The starting design was a 94-residue, three-helix minibinder that lay with its first two helices and their connecting loop against the cell shape-determining protein MreC from Synergistota. All structures and binding effects described here were computed, not measured.

Target sequence: MLKGVTSAWLHGLAATSIALLFLAVSPGSPVVDRAVEVTAVVLELPERPALWARHMVSEGASWVGGVRRLQGRVRSLELENARLRATLEERSELRVTSGSGLVPARIDIRPPALWWNEVRIDKGSRDGIEEGMPALQRGFLVGRVSRVFPDHSWVDILTSTHLYVPVVIDETRDLGVLAGNGKGEIDLLYIPEYKVLRPGMRISTALVSDILPAGIPVGEISEKEPDIEGGFRVYHVSPGADISVMDSLLIMTGEGRP

Starting binder sequence: EEEEEEEEELEELAERIIRLIRSQKEGYKELIEKLANDPYFTPKDVRRFKELLQVQNERDIVEAAEELLEKADDDEERERIIERFREVFAELLE

The predicted pose of the binder on its target:
Amino acid sequence: MLKGVTSAWLHGLAATSIALLFLAVSPGSPVVDRAVEVTAVVLELPERPALWARHMVSEGASWVGGVRRLQGRVRSLELENARLRATLEERSELRVTSGSGLVPARIDIRPPALWWNEVRIDKGSRDGIEEGMPALQRGFLVGRVSRVFPDHSWVDILTSTHLYVPVVIDETRDLGVLAGNGKGEIDLLYIPEYKVLRPGMRISTALVSDILPAGIPVGEISEKEPDIEGGFRVYHVSPGADISVMDSLLIMTGEGRP
Amino acid sequence: EEEEEEEEELEELAERIIRLIRSQKEGYKELIEKLANDPYFTPKDVRRFKELLQVQNERDIVEAAEELLEKADDDEERERIIERFREVFAELLE
Repeated sequence: MLKGVTSAWLHGLAATSIALLFLAVSPGSPVVDRAVEVTAVVLELPERPALWARHMVSEGASWVGGVRRLQGRVRSLELENARLRATLEERSELRVTSGSGLVPARIDIRPPALWWNEVRIDKGSRDGIEEGMPALQRGFLVGRVSRVFPDHSWVDILTSTHLYVPVVIDETRDLGVLAGNGKGEIDLLYIPEYKVLRPGMRISTALVSDILPAGIPVGEISEKEPDIEGGFRVYHVSPGADISVMDSLLIMTGEGRP
Repeated sequence: EEEEEEEEELEELAERIIRLIRSQKEGYKELIEKLANDPYFTPKDVRRFKELLQVQNERDIVEAAEELLEKADDDEERERIIERFREVFAELLE
């Protein structure tokens, strides 16, 4: 009976404070104003604030994660379908067009001095290529279109020092950022030090933009031990595609784009 | 004596967690600036990612505080731990 009266009050106060932080940083929403009013009332009922606030935070995070997981799964299935169709196009001339939202391209220049930074492809603006479009190989992200010309374009690849890619760990839903070192290595940055990820956990794109959709597979956590830097762990990434010896790419132009 | 050592251990663990939270705040600010300066991310994209990071961080803080408070058997220790997390929460709002 005495178990946790003070503990429940303490848990409620901490959880309520954290919930207020979460709600206060939501951008200018009428929901934020309503939630602040509700939280203020809850603070006057100390015996139950911990459970209420914990359920609010847990359900909010679960709903956001559930929605994003569904969206990511739909996009993954669409990408897998597009990958299968692209394979069929390589074996058949009937599917040479860009009507599927993927544009096949050959790498025609890969400068030795910039081997890990960029490649040139034989598709340009005449083929529907725009800056910022994702580049794929075998259904995995390998880069982003950086410069576009009428008949060709350049692609910054994941090993480049110029490409930052927001990602999520599929198994844990932890957020991070991929960055290359220009030497053929890809790191996963901004994972909190207290989060331990295992080798083989899958990495997919997280940030949804007009051009780079969420849920594109990138690779997995490698077997190499992580480093610790400034409160974060730096993991090493094994890309899903073979970036060292690529000779072709698919550029994702997006279905139904105007 | 063992209770005193366990109490000091819990408070030391709480202070370690708080230091990690503070160090992460600066790293996340740097990340958001990097993304905001990238020509291929709109302000809406950056705000969306910032919101996701904040939800993750808040969940992690709540879980850490709950674990520490469950281990404490002394009401005075619990109050000290909560006050420290309250101070960190106030810093995050600034």

In helix 1, binder Q24 and Y28 rested on target F232, and binder L31 on target V177 and Y190. In the loop, binder D38 paired with target R144, and binder F41 met target P166. In helix 2, binder F49 and L53 covered a hydrophobic patch formed by target P166, L175, V177 and L207, while binder D60 engaged target Y194 and K195.

The first mutant, E to D at position 30 with R to H at position 48, was predicted to preserve the affinity of the starting design. In helix 1, binder D30 hydrogen-bonded to target Y190, which the glutamate had only grazed. In helix 2, binder H48 still lay against target V208 but lost the arginine's hydrogen bond to its backbone. The gain and loss may have cancelled, and the starting design remained the incumbent, the best design so far.

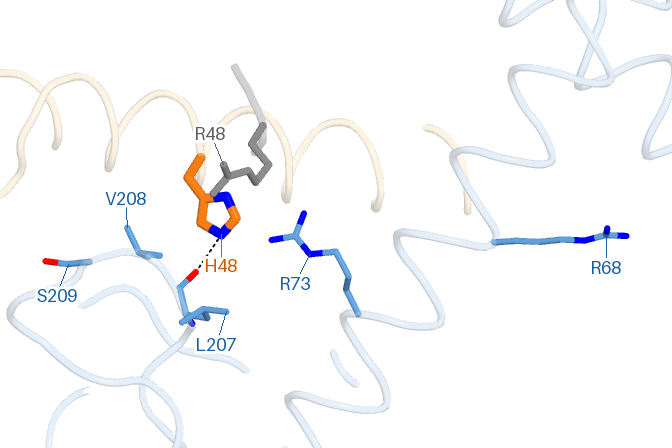
R to H at position 48 near target L207, V208 and S209, with the old side chain gray, the new one orange and target residues blue. These views use one predicted model apiece and draw its polar contacts as dashes; a bond that most other predictions lack is treated as absent in the text.

With I to F at position 17, predicted affinity increased. The isoleucine, in helix 1, had made no stable contact, whereas the phenylalanine packed against target Y194. The larger ring probably spanned a gap to offer the tyrosine an aromatic partner. Although the binder shifted and its L35 lost contact with target P166, F17 was carried forward.

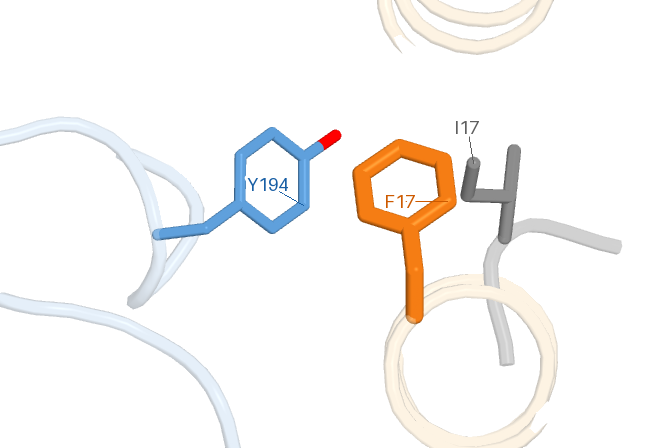
I to F at position 17, beside target Y194.

Next came Q to T at position 24, which gave a tighter predicted binder than the incumbent. The glutamine had touched target P192, G231 and F232 and hydrogen-bonded to the G231 backbone. The threonine kept only the contacts with P192 and F232, and the binder adopted a different pose. A compact side chain may have let helix 1 seat better against these rings, outweighing the lost hydrogen bond. T24 was retained.

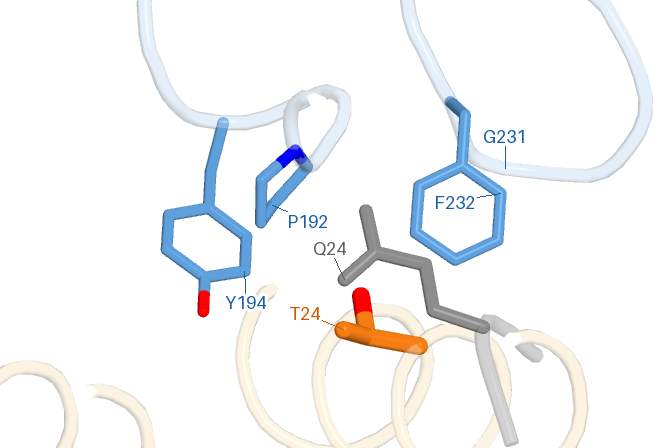
Q to T at position 24 near target P192, Y194, G231 and F232, with the old binder laid onto the new pose.

Modelled binding strength for D to N at position 74 seemed level with the incumbent's. Neither residue, in the loop between helices 2 and 3, engaged the target, so removing the charge probably mattered little. The mutation was dropped.

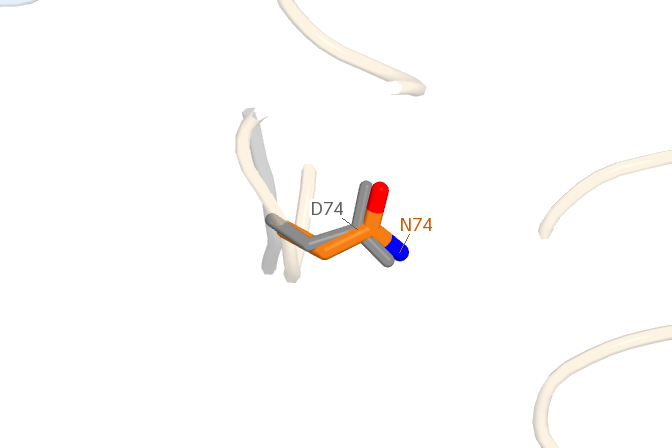
D to N at position 74, with the old binder laid onto the new pose and no target residue nearby.

Once S to K at position 23 and D to S at position 45 were made, the predicted interaction was strengthened. In helix 1, the serine had only brushed target G230 and G231, whereas the longer lysine rested on G231. In helix 2, the aspartate had touched target V208 and S209, and the new serine kept only S209. Elsewhere, binder F41 left target V208, binder R48 lost its hydrogen bond to that residue's backbone, and binder K44 lost a salt bridge to target D210. With so many losses, the contacts did not readily explain the gain, though removing a negative charge near D210 may have helped. Neither mutation was tried alone, and both were kept.

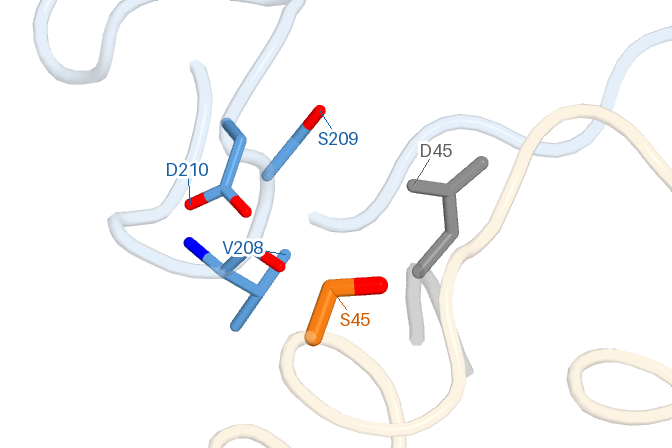
D to S at position 45, beside target V208, S209 and D210.

A mutant combining L to M at position 52, E to K at position 58, L to F at position 68 and R to A at position 86 was predicted to preserve the incumbent's affinity. In helix 2, binder M52 settled against target L175, where the leucine had skimmed L175, L207 and V208. Binder K58 gave up the glutamate's faint contact with target L70, and positions 68 and 86 stayed off the interface. The flexible methionine's closer fit brought no net benefit in this company, and the set was discarded.

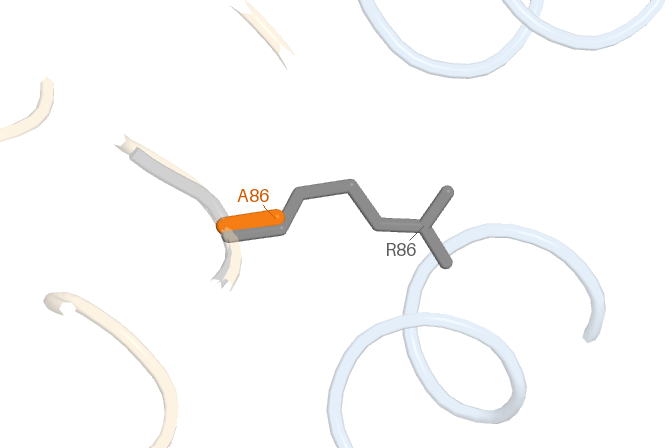
R to A at position 86, with the old binder superposed on the new pose and no target residue in range.

Computed affinity was maintained with E to A at position 12. This helix 1 site had no lasting target contact in either form. A salt bridge appeared between binder E58 and target R73 as the pose shifted, but without evident advantage, and the incumbent stood.

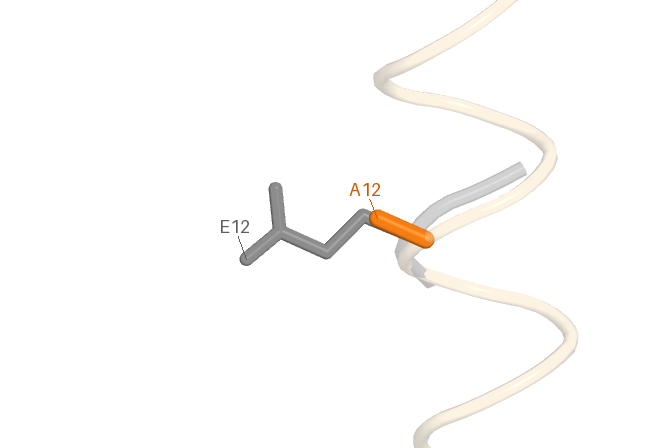
E to A at position 12, with the old binder laid onto the new pose and no target residue close enough to draw.

E to D at position 63 gave a binder predicted to be about as tight as the incumbent. Shortening this helix 2 side chain conserved its charge, and neither acid held on to the target. The glutamate stayed.

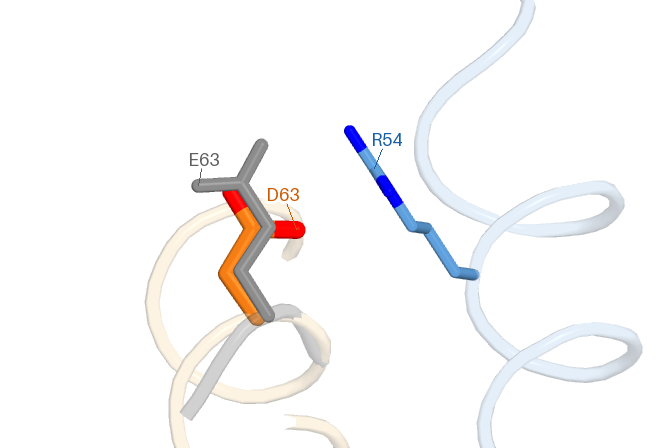
E to D at position 63 near target R54, with the old binder superposed on the new pose.

For E to N at position 58, R to S at position 59, D to W at position 60 and I to M at position 82 together, modelled binding strength seemed lower than the incumbent's. Binder D60, in helix 2, had made a hydrogen bond to target Y194 and a salt bridge to target K195. The tryptophan spread over target D174, P192, Y194 and K195 but supplied neither polar bond. Positions 58 and 59 made glancing contacts at most, and position 82 none that lasted. Binder L52 gained contact with target L175, but binder I21 left target Y194, and binder Q56 moved from target K195 to D174. Trading well-matched polar bonds for bulk was a plausible cause, although this mutant could not isolate it. All four mutations were rejected.

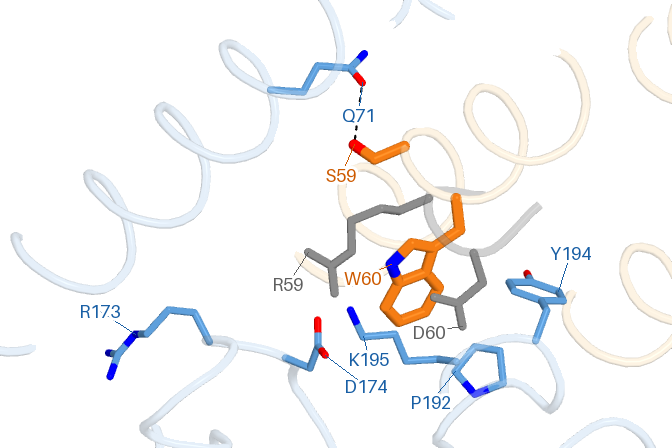
D to W at position 60 and R to S at position 59, among target Q71, R173, D174, P192, Y194 and K195.

Once D to E at position 60 was made alone, the predicted interaction was undermined. The glutamate kept the hydrogen bond to target Y194 and the salt bridge to K195, but its extra methylene came with a close approach to the like-charged target D174. Binder L52 and E58 gained contacts with target V208 and R73, respectively, while binder Q56 again lost target K195. Both replacements at position 60 thus reached toward D174 and coincided with a disturbed Q56, suggesting that this site suited a short side chain. D60 was retained.

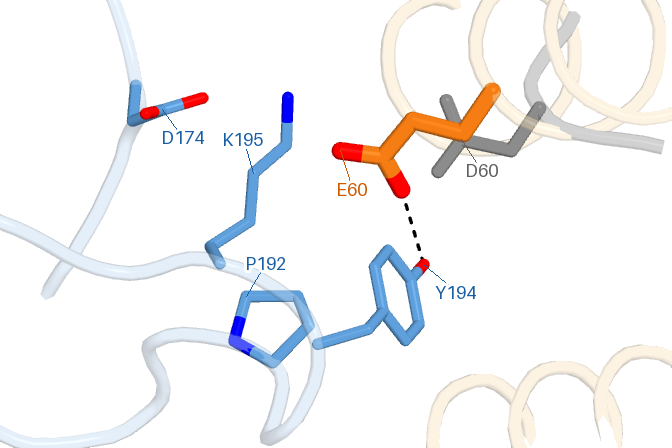
D to E at position 60, beside target D174, P192, Y194 and K195.

I to R at position 82 was predicted to preserve the incumbent's affinity. Despite the switch from a hydrophobic to a charged side chain, this helix 3 position formed no stable target contact before or after. The arginine was not adopted.

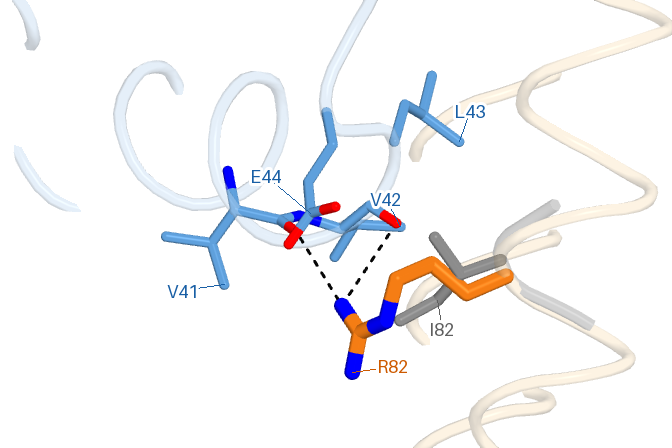
I to R at position 82 near target V41, V42, L43 and E44, with the old binder laid onto the new pose.

With I to K at position 21, Y to W at position 28, F to M at position 49 and R to Y at position 78, predicted affinity decreased sharply. The mutant could not be placed reliably on the target, so only the old contacts offered clues. Binder I21 had rested on target Y194. Binder Y28 had lain against target Y190 and F232 and hydrogen-bonded to the Y190 backbone, while binder F49 had covered target P166, L175, V177 and V208. Binder R78, in helix 3, had merely grazed target W9 and L13. Adding charge at a nonpolar contact, replacing the tyrosine with a bulkier ring lacking its hydroxyl, and taking an aromatic ring off the hydrophobic patch could each have done harm. The blame could not be divided, and none was kept.

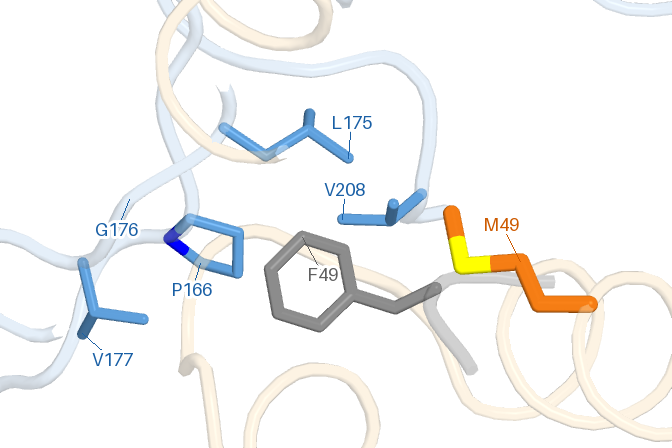
F to M at position 49 near target P166, L175, G176, V177 and V208, with the mutant laid onto the earlier design's pose.

E to A at position 67 yielded a binder expected to be about as tight as the incumbent. The glutamate, late in helix 2, had no persistent target contact to lose, and the alanine added none. The incumbent was unchanged.

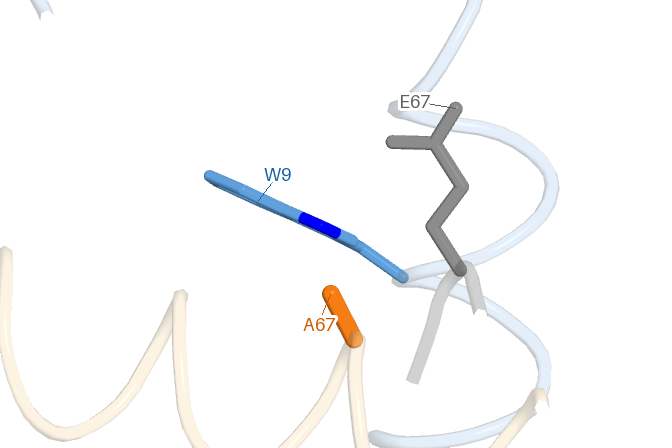
E to A at position 67, near target W9.

Computed binding strength for E to F at position 79 seemed level with the incumbent's. The new ring in helix 3 just reached target H55, where the glutamate had had no partner, and binder E58 paired with target R73. So slight a touch probably buried too little of the ring to matter, and the mutation was set aside.

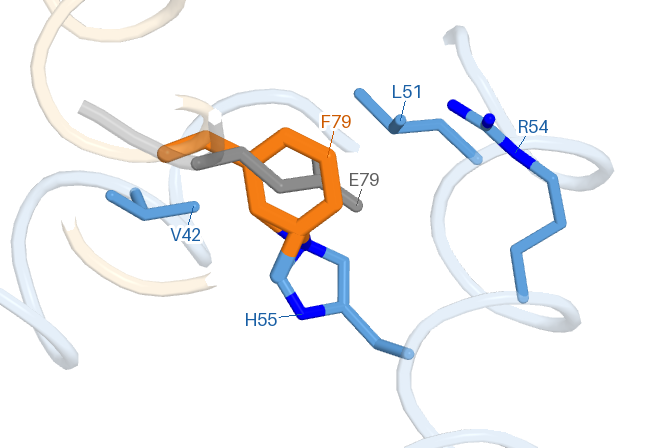
E to F at position 79 near target V42, L51, R54 and H55, with the old binder superposed on the new pose.

Once K to R at position 44 was made, the predicted interaction was preserved. In the incumbent's model at this stage, the lysine at the start of helix 2 had no consistent partner, and the arginine only brushed target D210. Exchanging one positive side chain for another apparently changed little, and K44 stayed.

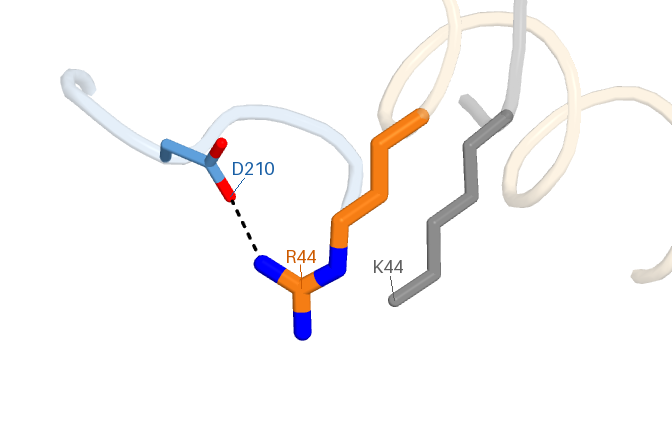
K to R at position 44, beside target D210.

E to W at position 76 was predicted to leave the incumbent's affinity about the same. Neither side chain at this helix 3 site engaged the target, so the large ring presumably had nothing to pack against across the interface. It was not carried forward.

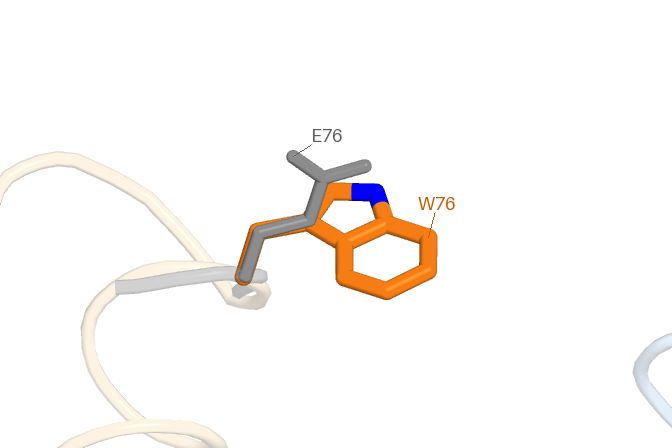
E to W at position 76, with the old binder laid onto the new pose and no target residue nearby.

With L to V at position 10, D to M at position 38, F to H at position 41 and E to D at position 63, predicted affinity increased. In the loop, binder D38 had by now only skimmed target R144 and Y164, whereas the methionine packed against Y164. Binder H41 kept the phenylalanine's contact with target P166 and added a hydrogen bond to the Y164 backbone, which a ring without nitrogen or oxygen could not offer. As the pose shifted, binder L31 also met target Y164, binder K34 hydrogen-bonded to it, and binder Y40 hydrogen-bonded to target D156. Positions 10 and 63 remained off the interface, and D63 alone had been neutral. The gain therefore probably arose around Y164, though no single mutation could be credited. All four were kept.

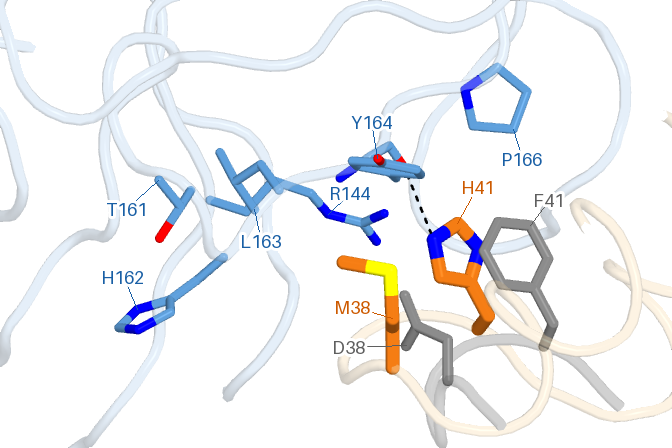
D to M at position 38 and F to H at position 41, near target R144, L163, Y164 and P166.

This mutant was the best design overall, with a confidently modelled interface and predicted binding far better than at the start. It carried V10, F17, K23, T24, M38, H41, S45 and D63.

Final binder sequence: EEEEEEEEEVEELAERFIRLIRKTKEGYKELIEKLANMPYHTPKSVRRFKELLQVQNERDIVDAAEELLEKADDDEERERIIERFREVFAELLE

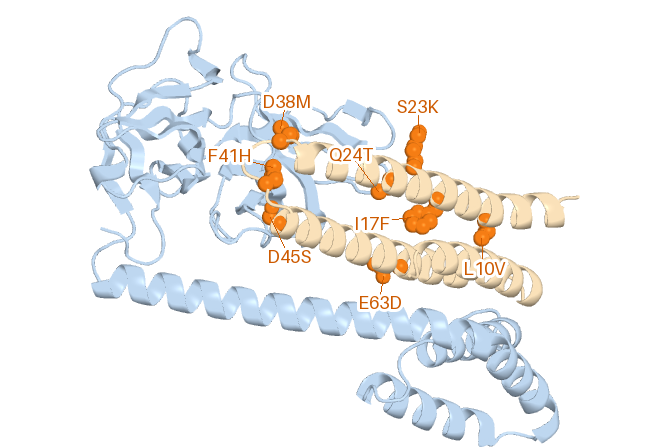
The whole final complex, with the target pale blue, the binder pale orange and side chains that differ from the start as orange spheres.

The predictions favored a binder that covered the target's exposed aromatic and hydrophobic residues. In helix 1, this meant an aromatic ring at position 17 and nonpolar residues at 20 and 21 against target Y194, a compact residue at 24 against target P192 and F232, and tyrosine at 28 against target Y190 and F232. In the loop, a flexible nonpolar residue at 38 and a hydrogen-bonding ring at 41 were favored together, joining binder L31, K34 and L35 around target Y164, while binder Y40 bonded to target D156. In helix 2, binder F49, L52 and L53 covered the patch around target L175, and a short acid at 60 served target Y194 and K195. Lysine at binder position 23 and a small neutral residue at 45 were favored as a pair.

The predictions argued against longer side chains at position 60, near target D174, and against altering the contacts at 21, 28 and 49 all at once. Mutations confined to positions off the interface, including those in helix 3, brought no predicted gain.